Side-chain replacements in a helical minibinder against a bacterial acyl carrier protein

Target, bacterial acyl carrier protein: MTNLTRDDVLQTVRRLIVEVVGDDLDMTGPIELATSFGRDLELESIEFVALAEKLQQHYGDAVDFTAWLADKDLDEIIALTVGDLVEYIAACRS

Starting binder, 92 residues: MSIREKAEEIVEEAKDKLRDYARNNKDGSEDAIKAFRKFFYEVFREVESIVKDIIKKYGDDDEEEDLHFLLKYLISLLSFYMDLLKILEAAQ

The two are predicted to dock like this:
Amino acid sequence: MTNLTRDDVLQTVRRLIVEVVGDDLDMTGPIELATSFGRDLELESIEFVALAEKLQQHYGDAVDFTAWLADKDLDEIIALTVGDLVEYIAACRS
Amino acid sequence: MSIREKAEEIVEEAKDKLRDYARNNKDGSEDAIKAFRKFFYEVFREVESIVKDIIKKYGDDDEEEDLHFLLKYLISLLSFYMDLLKILEAAQ
Repeated sequence: MTNLTRDDVLQTVRRLIVEVVGDDLDMTGPIELATSFGRDLELESIEFVALAEKLQQHYGDAVDFTAWLADKDLDEIIALTVGDLVEYIAACRS
Repeated sequence: MSIREKAEEIVEEAKDKLRDYARNNKDGSEDAIKAFRKFFYEVFREVESIVKDIIKKYGDDDEEEDLHFLLKYLISLLSFYMDLLKILEAAQ
């Protein structure tokens, strides 16, 4: 998978996070691959669900976020990063 | 009835509500889909609140494992909703 594909996915993920969180995001700093959904963005469960729905709508049948999340234990979900999400999406598209 | 069984029952009742709503609103229009999405988020918020209260009131010393199962049930509810949403969107 090329860097351009991952960059495109990262750009999309950033945009959708902004759509979910809105102006509160200014308090977090830039969204990068190492950014954690729980610890850095401090997403509430409903915000994470909204993000998952937006991503599912955008990528369609190429991805299955609920199946991906269902295989994870609690520690893995709490520690999820933007990079983990980008890699999952990139792997599904290849 | 264990906490996990109580949480499962609440999540299954939520799935029934979603199924009934989807069955009654099959036209697949953009407005019907928006209304279904709004209904789901109301249901999700309510389910999470109820299950958290149950864990807080009846939880044992292993609260982390109870939260783990809560998370699994909420993911299951989300998966069920997304399956229904896909069916409704395909009906257009």

The site is largely helical. Binder helix 2 covers target S45, I46, V49, A50 and E53, while helix 3 runs from target L74 past A70, L69 and T66 to E53 and Q56. All structures and binding outcomes here are computed, not measured. Each round modifies the parent, meaning the best design so far, and is compared with it.

Round 1 tests D83->S, which is not predicted to alter binding. This helix 3 position makes no lasting contact with the target as either aspartate or serine, and the parent is kept.

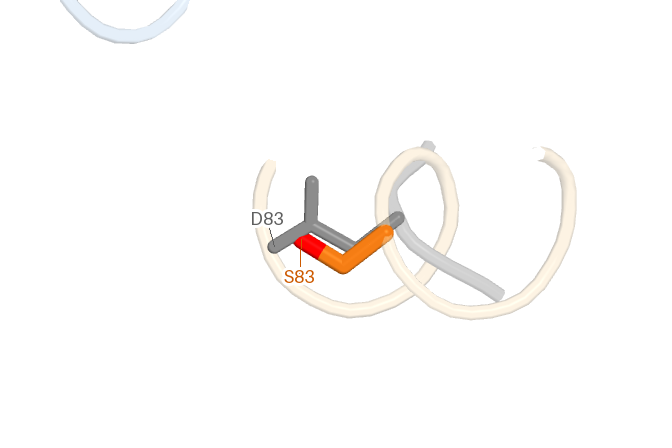
D83->S, with the old side chain gray and the new one orange; target residues, blue in the close-ups, are too distant to appear here. Only one of the repeated predictions is pictured each time, with dashes for its possible hydrogen bonds; the discussion ignores those that don't recur across predictions.

In round 2, E48->L underperforms the parent in predicted binding. Binder E48, on helix 2, hydrogen-bonds to target S45, which a leucine side chain cannot do. The variant yields no reliable bound arrangement, so the cost of losing this polar group is only inferred. E48 stays.

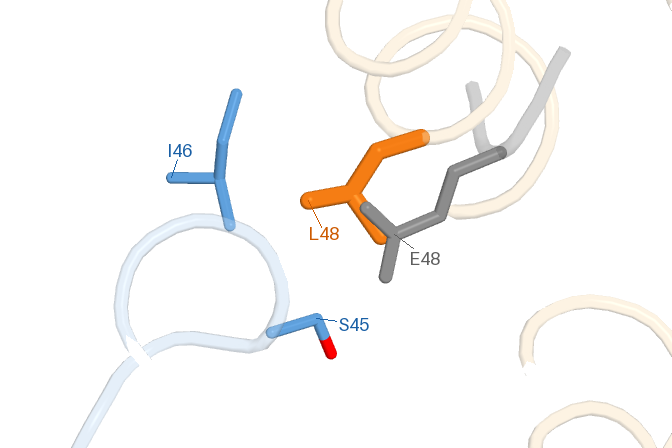
E48->L beside target S45 and I46.

Round 3, E64->D, brings no predicted change from the parent. Binder E64, on helix 3, rests against target L74 but lies near the like charge of target D75. The shorter aspartate withdraws from both, while binder I75 picks up target T66. Lost packing and relieved repulsion may offset each other, and the replacement is not kept.

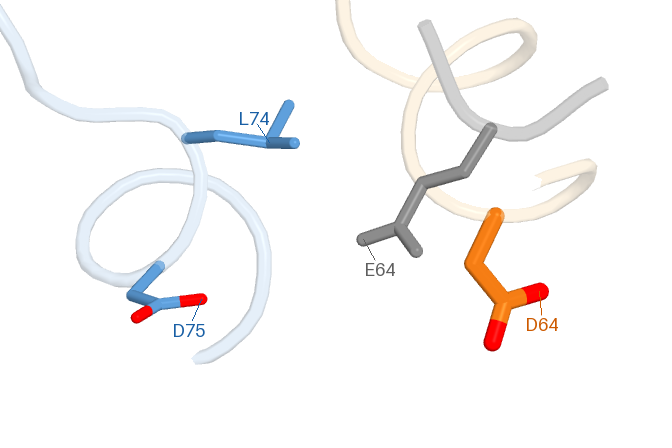
E64->D beside target L74 and D75.

With E48->D and L71->N in place in round 4, the binder matches the parent computationally. Binder D48 trades the hydrogen bond to target S45 for a marginal contact. On helix 3, where L71 packs against target L74, asparagine only grazes target L74 and I77. Neither original contact appears essential, although the two effects cannot be separated. Neither replacement is retained.

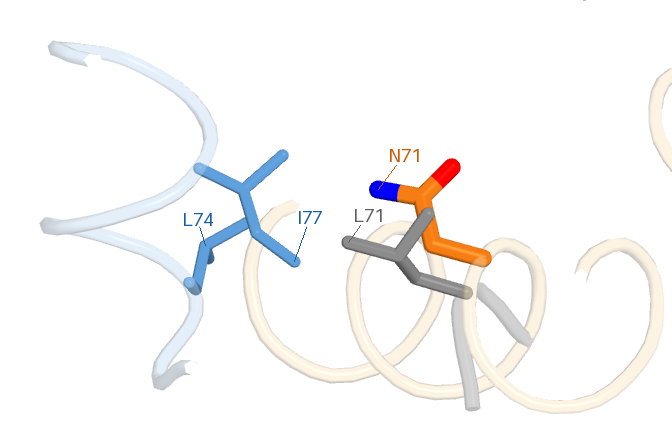
L71->N beside target L74 and I77.

Against the parent, the S79->F variant of round 5 ranks far lower for predicted binding. Binder S79, on helix 3, sits against target T66, and with phenylalanine the complex cannot be modelled with confidence. The ring is probably too bulky for a spot where the two proteins come close. Serine stays.

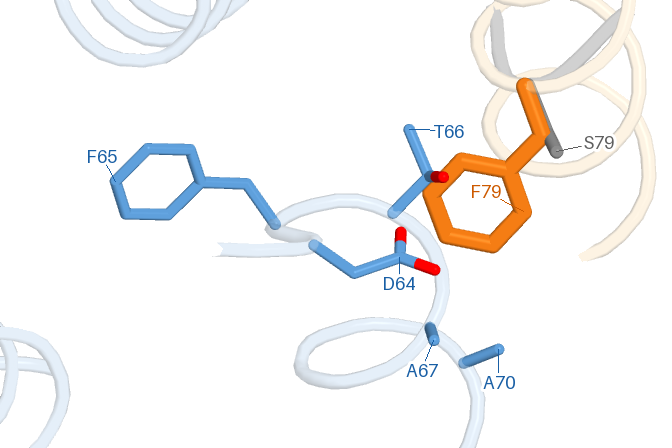
S79->F, laid onto the parent's pose, with target D64, F65, T66, A67 and A70.

In round 6, the modelled interaction of the E48->Q variant loses strength against the parent and has no dependable geometry. Glutamine has about the reach of glutamate and could still hydrogen-bond to target S45, but it is uncharged. Since leucine also loses ground and aspartate is tolerated alongside L71->N, the negative charge may matter more than that particular bond. E48 is retained.

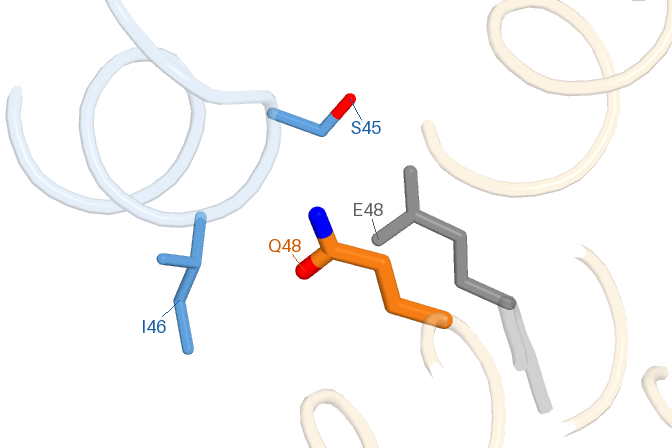
E48->Q beside target S45 and I46.

Round 7 examines H68->R, which leaves predicted binding about where it is. Histidine and arginine at this helix 3 position both lie against target L74, and the positive charge finds no partner. The parent is unchanged.

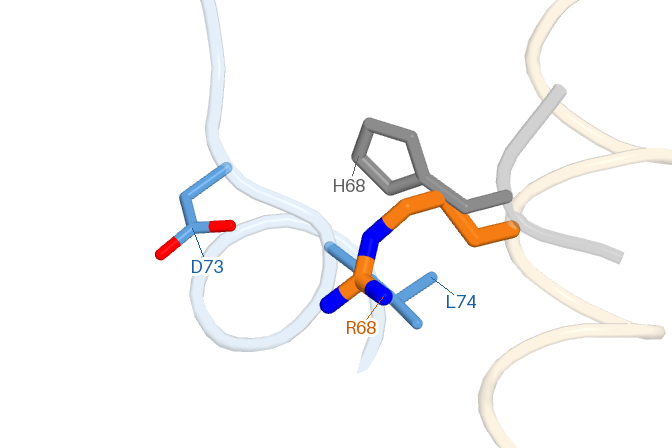
H68->R beside target D73 and L74.

In round 8, K17->R is computed to match the parent. The exchange preserves the charge of a helix 1 position that engages the target in neither form, and it is not adopted.

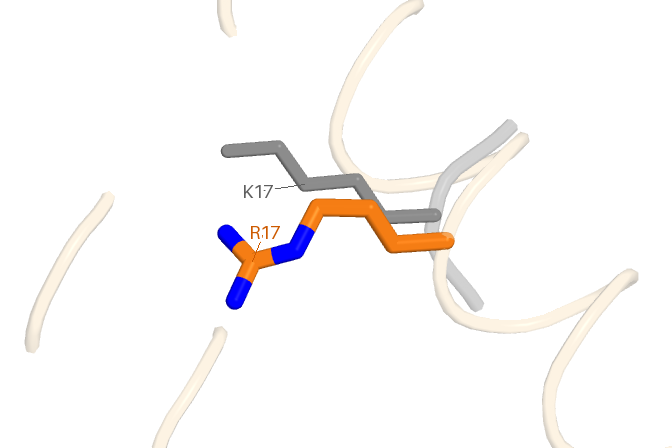
K17->R, with no target residue near enough to draw.

Round 9 combines H68->E and L71->V, a predicted improvement on the parent. Binder E68 packs on target L74 as histidine does, while the smaller V71 gives up leucine's packing there and only brushes target L74 and I77. These contacts do not explain the gain, and neither replacement can be credited alone. Both are carried forward.

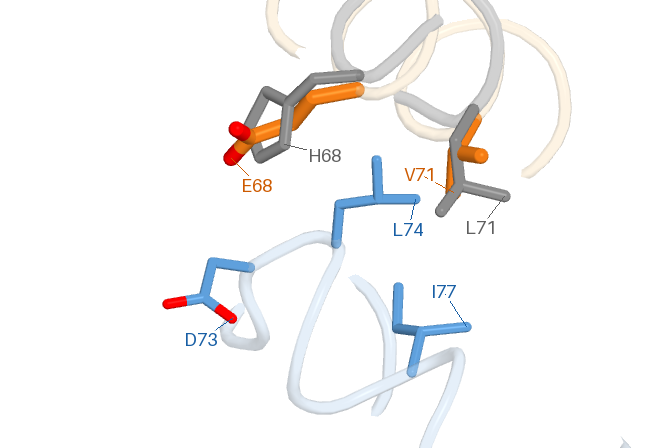
H68->E and L71->V beside target D73, L74 and I77.

With D60->V in place in round 10, the binder is expected to perform like the parent. Neither side chain at this loop position holds a contact with the target. Elsewhere, binder M82 loses its packing on target A52 without evident cost. The replacement is dropped.

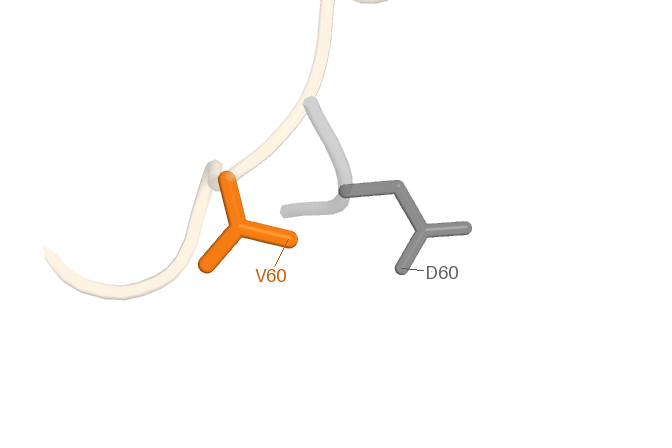
D60->V, with no target residue close enough to show.

Compared with the parent, the M82->L variant of round 11 ranks higher for predicted binding. Binder M82, on helix 3, packs against target A52, E53 and Q56, whereas leucine only lightly meets target E53, Q56 and T66. Binder Y41 also stops packing on target E53. The thinner contacts do not account for the result, though a shorter, less flexible side chain may be easier to accommodate. L82 joins the parent.

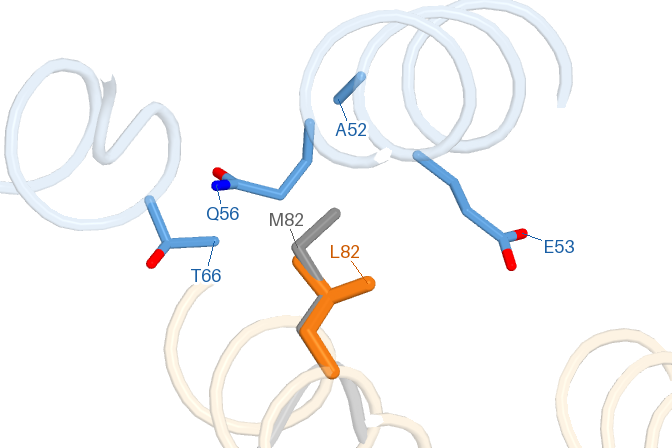
M82->L among target A52, E53, Q56 and T66.

In round 12, the K72->L variant makes a weaker predicted interaction than the parent. Binder K72, on helix 3, hydrogen-bonds to the backbone of target A70 and target K72. Leucine has no side-chain donor and scarcely reaches target A70, so the missing bonds plausibly explain the decline. Lysine stays.

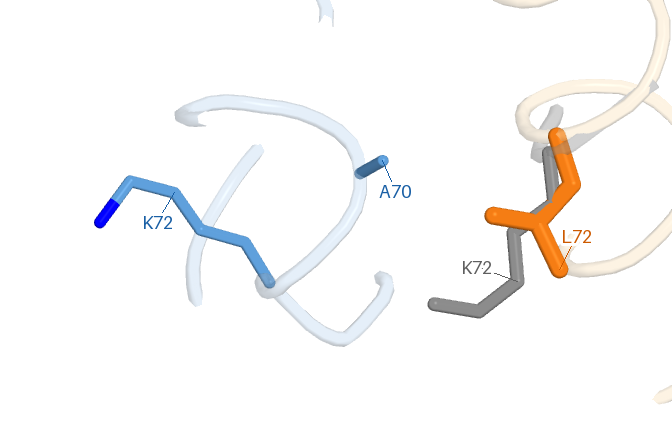
Binder K72->L beside target A70 and target K72.

Round 13 tests E64->R, which improves predicted binding. In this parent, binder E64 offers only an unfavorable approach to target D75. Arginine forms a salt bridge with that aspartate and packs against target L74. Because merely withdrawing the acid is neutral in round 3, the benefit likely comes from a long side chain that supplies both opposite charge and packing. R64 is carried forward.

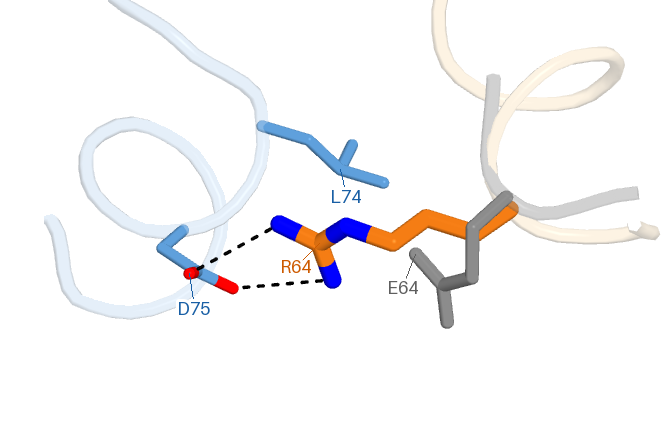
E64->R beside target L74 and D75.

In round 14, S49->A stands level with the parent in predicted binding. Neither residue at this helix 2 position makes steady contact with the target. Binder F44 gains packing on target S45 and binder E89 a hydrogen bond to target Q57, with no apparent benefit, and the parent is kept.

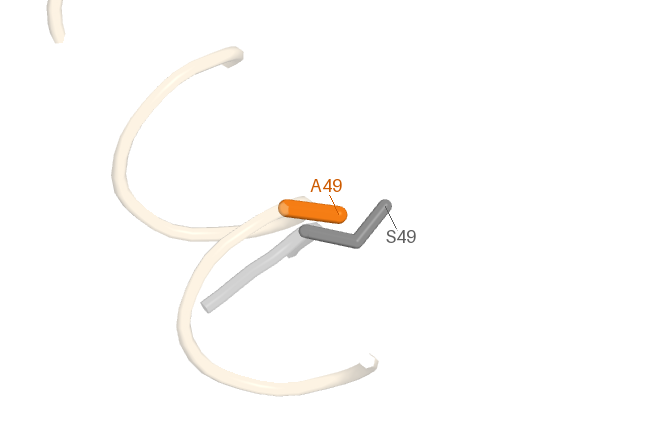
Binder S49->A, with no target residue within drawing range.

Round 15, I55->F, is a predicted advance on the parent. This helix 2 position has no persistent target contact before or after, but binder F44 now packs on target S45 and binder L67 on target L74. The ring may act indirectly by adjusting how the binder's helices sit. The F44 contact also appears in round 14 without a gain, so it is unlikely to be the whole explanation. F55 is kept.

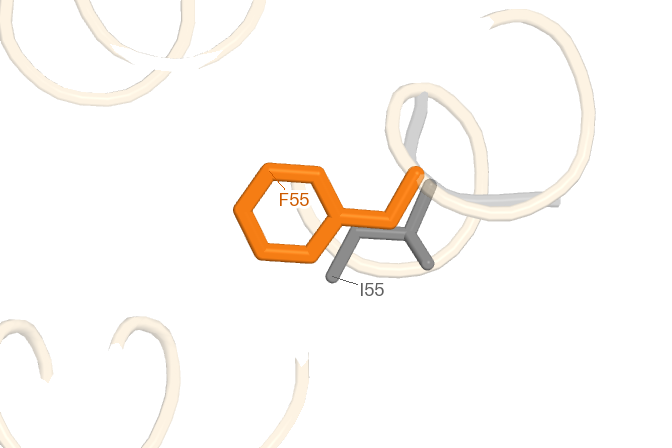
I55->F, with no target residue near enough to draw.

With D61->E in place in round 16, the binder equals the parent in modelled binding. Lengthening this acidic side chain in a binder loop creates no target contact, and aspartate stays.

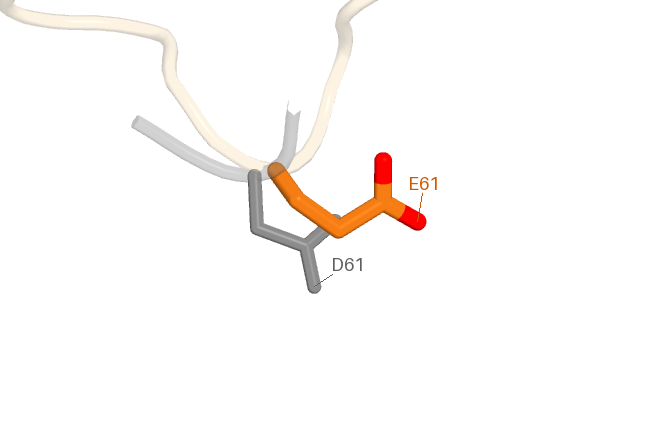
Binder D61->E, with no target residue close enough to show.

Set against the parent, the K57->E variant of round 17 ranks about equally for predicted binding. The charge reversal falls at a helix 2 position that engages the target in neither form, and it is not adopted.

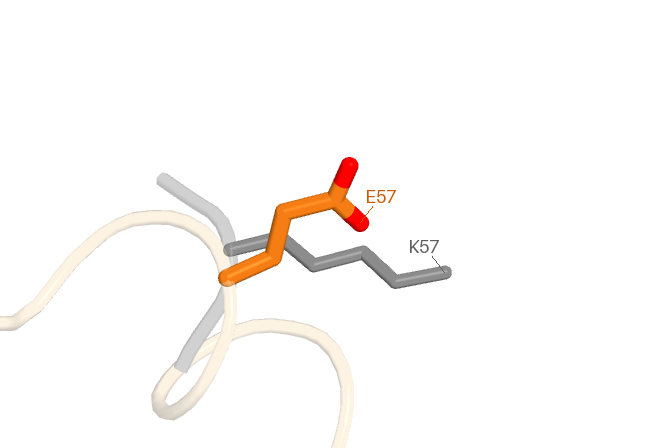
K57->E, with no target residue within drawing range.

The best design is that of round 15, carrying I55->F, E64->R, H68->E, L71->V and M82->L. It ranks far above the starting binder for predicted binding, and its interface is modelled with confidence.

Final binder: MSIREKAEEIVEEAKDKLRDYARNNKDGSEDAIKAFRKFFYEVFREVESIVKDIFKKYGDDDEREDLEFLVKYLISLLSFYLDLLKILEAAQ

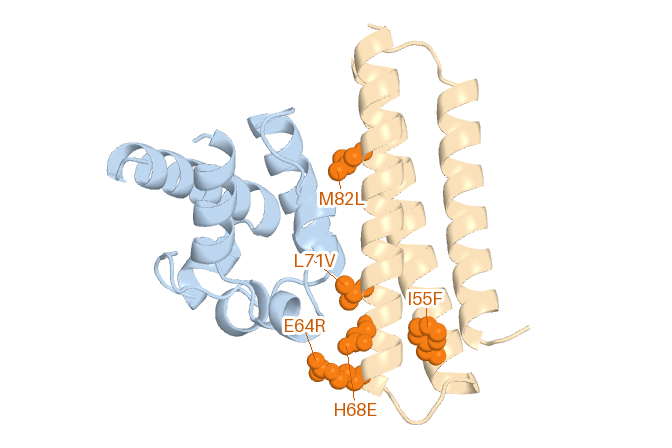
The final complex, with the target pale blue, the binder pale orange and the side chains that differ from the start as orange spheres.

The predictions favor a binder with a nonpolar core and matched charges around it. Binder F40, Y41, F44 and L78 cover target V49, with Y41, F44 and R45 on target I46 and I75 on target T66, L69 and A70. Target E53 takes a salt bridge from binder R37 and hydrogen bonds from Y41 and Y81, and target D61 pairs with binder K86. None of these binder positions is varied, so their roles rest on the modelled structure alone.

Among the tested binder positions, the predictions favor an acid at 48 near target S45, arginine at 64 against target L74 and D75, a small residue at 79 against target T66, leucine over methionine at 82, and phenylalanine at 55 behind the interface. E68 and V71 are favored as a pair near target L74. Lysine is preferred at 72, although its backbone hydrogen bonds are not among the final model's contacts. The changes to avoid are a neutral leucine or glutamine at 48, a bulky ring at 79 and leucine at 72, while the replacements tried at 17, 49, 57, 60, 61 and 83 make little predicted difference.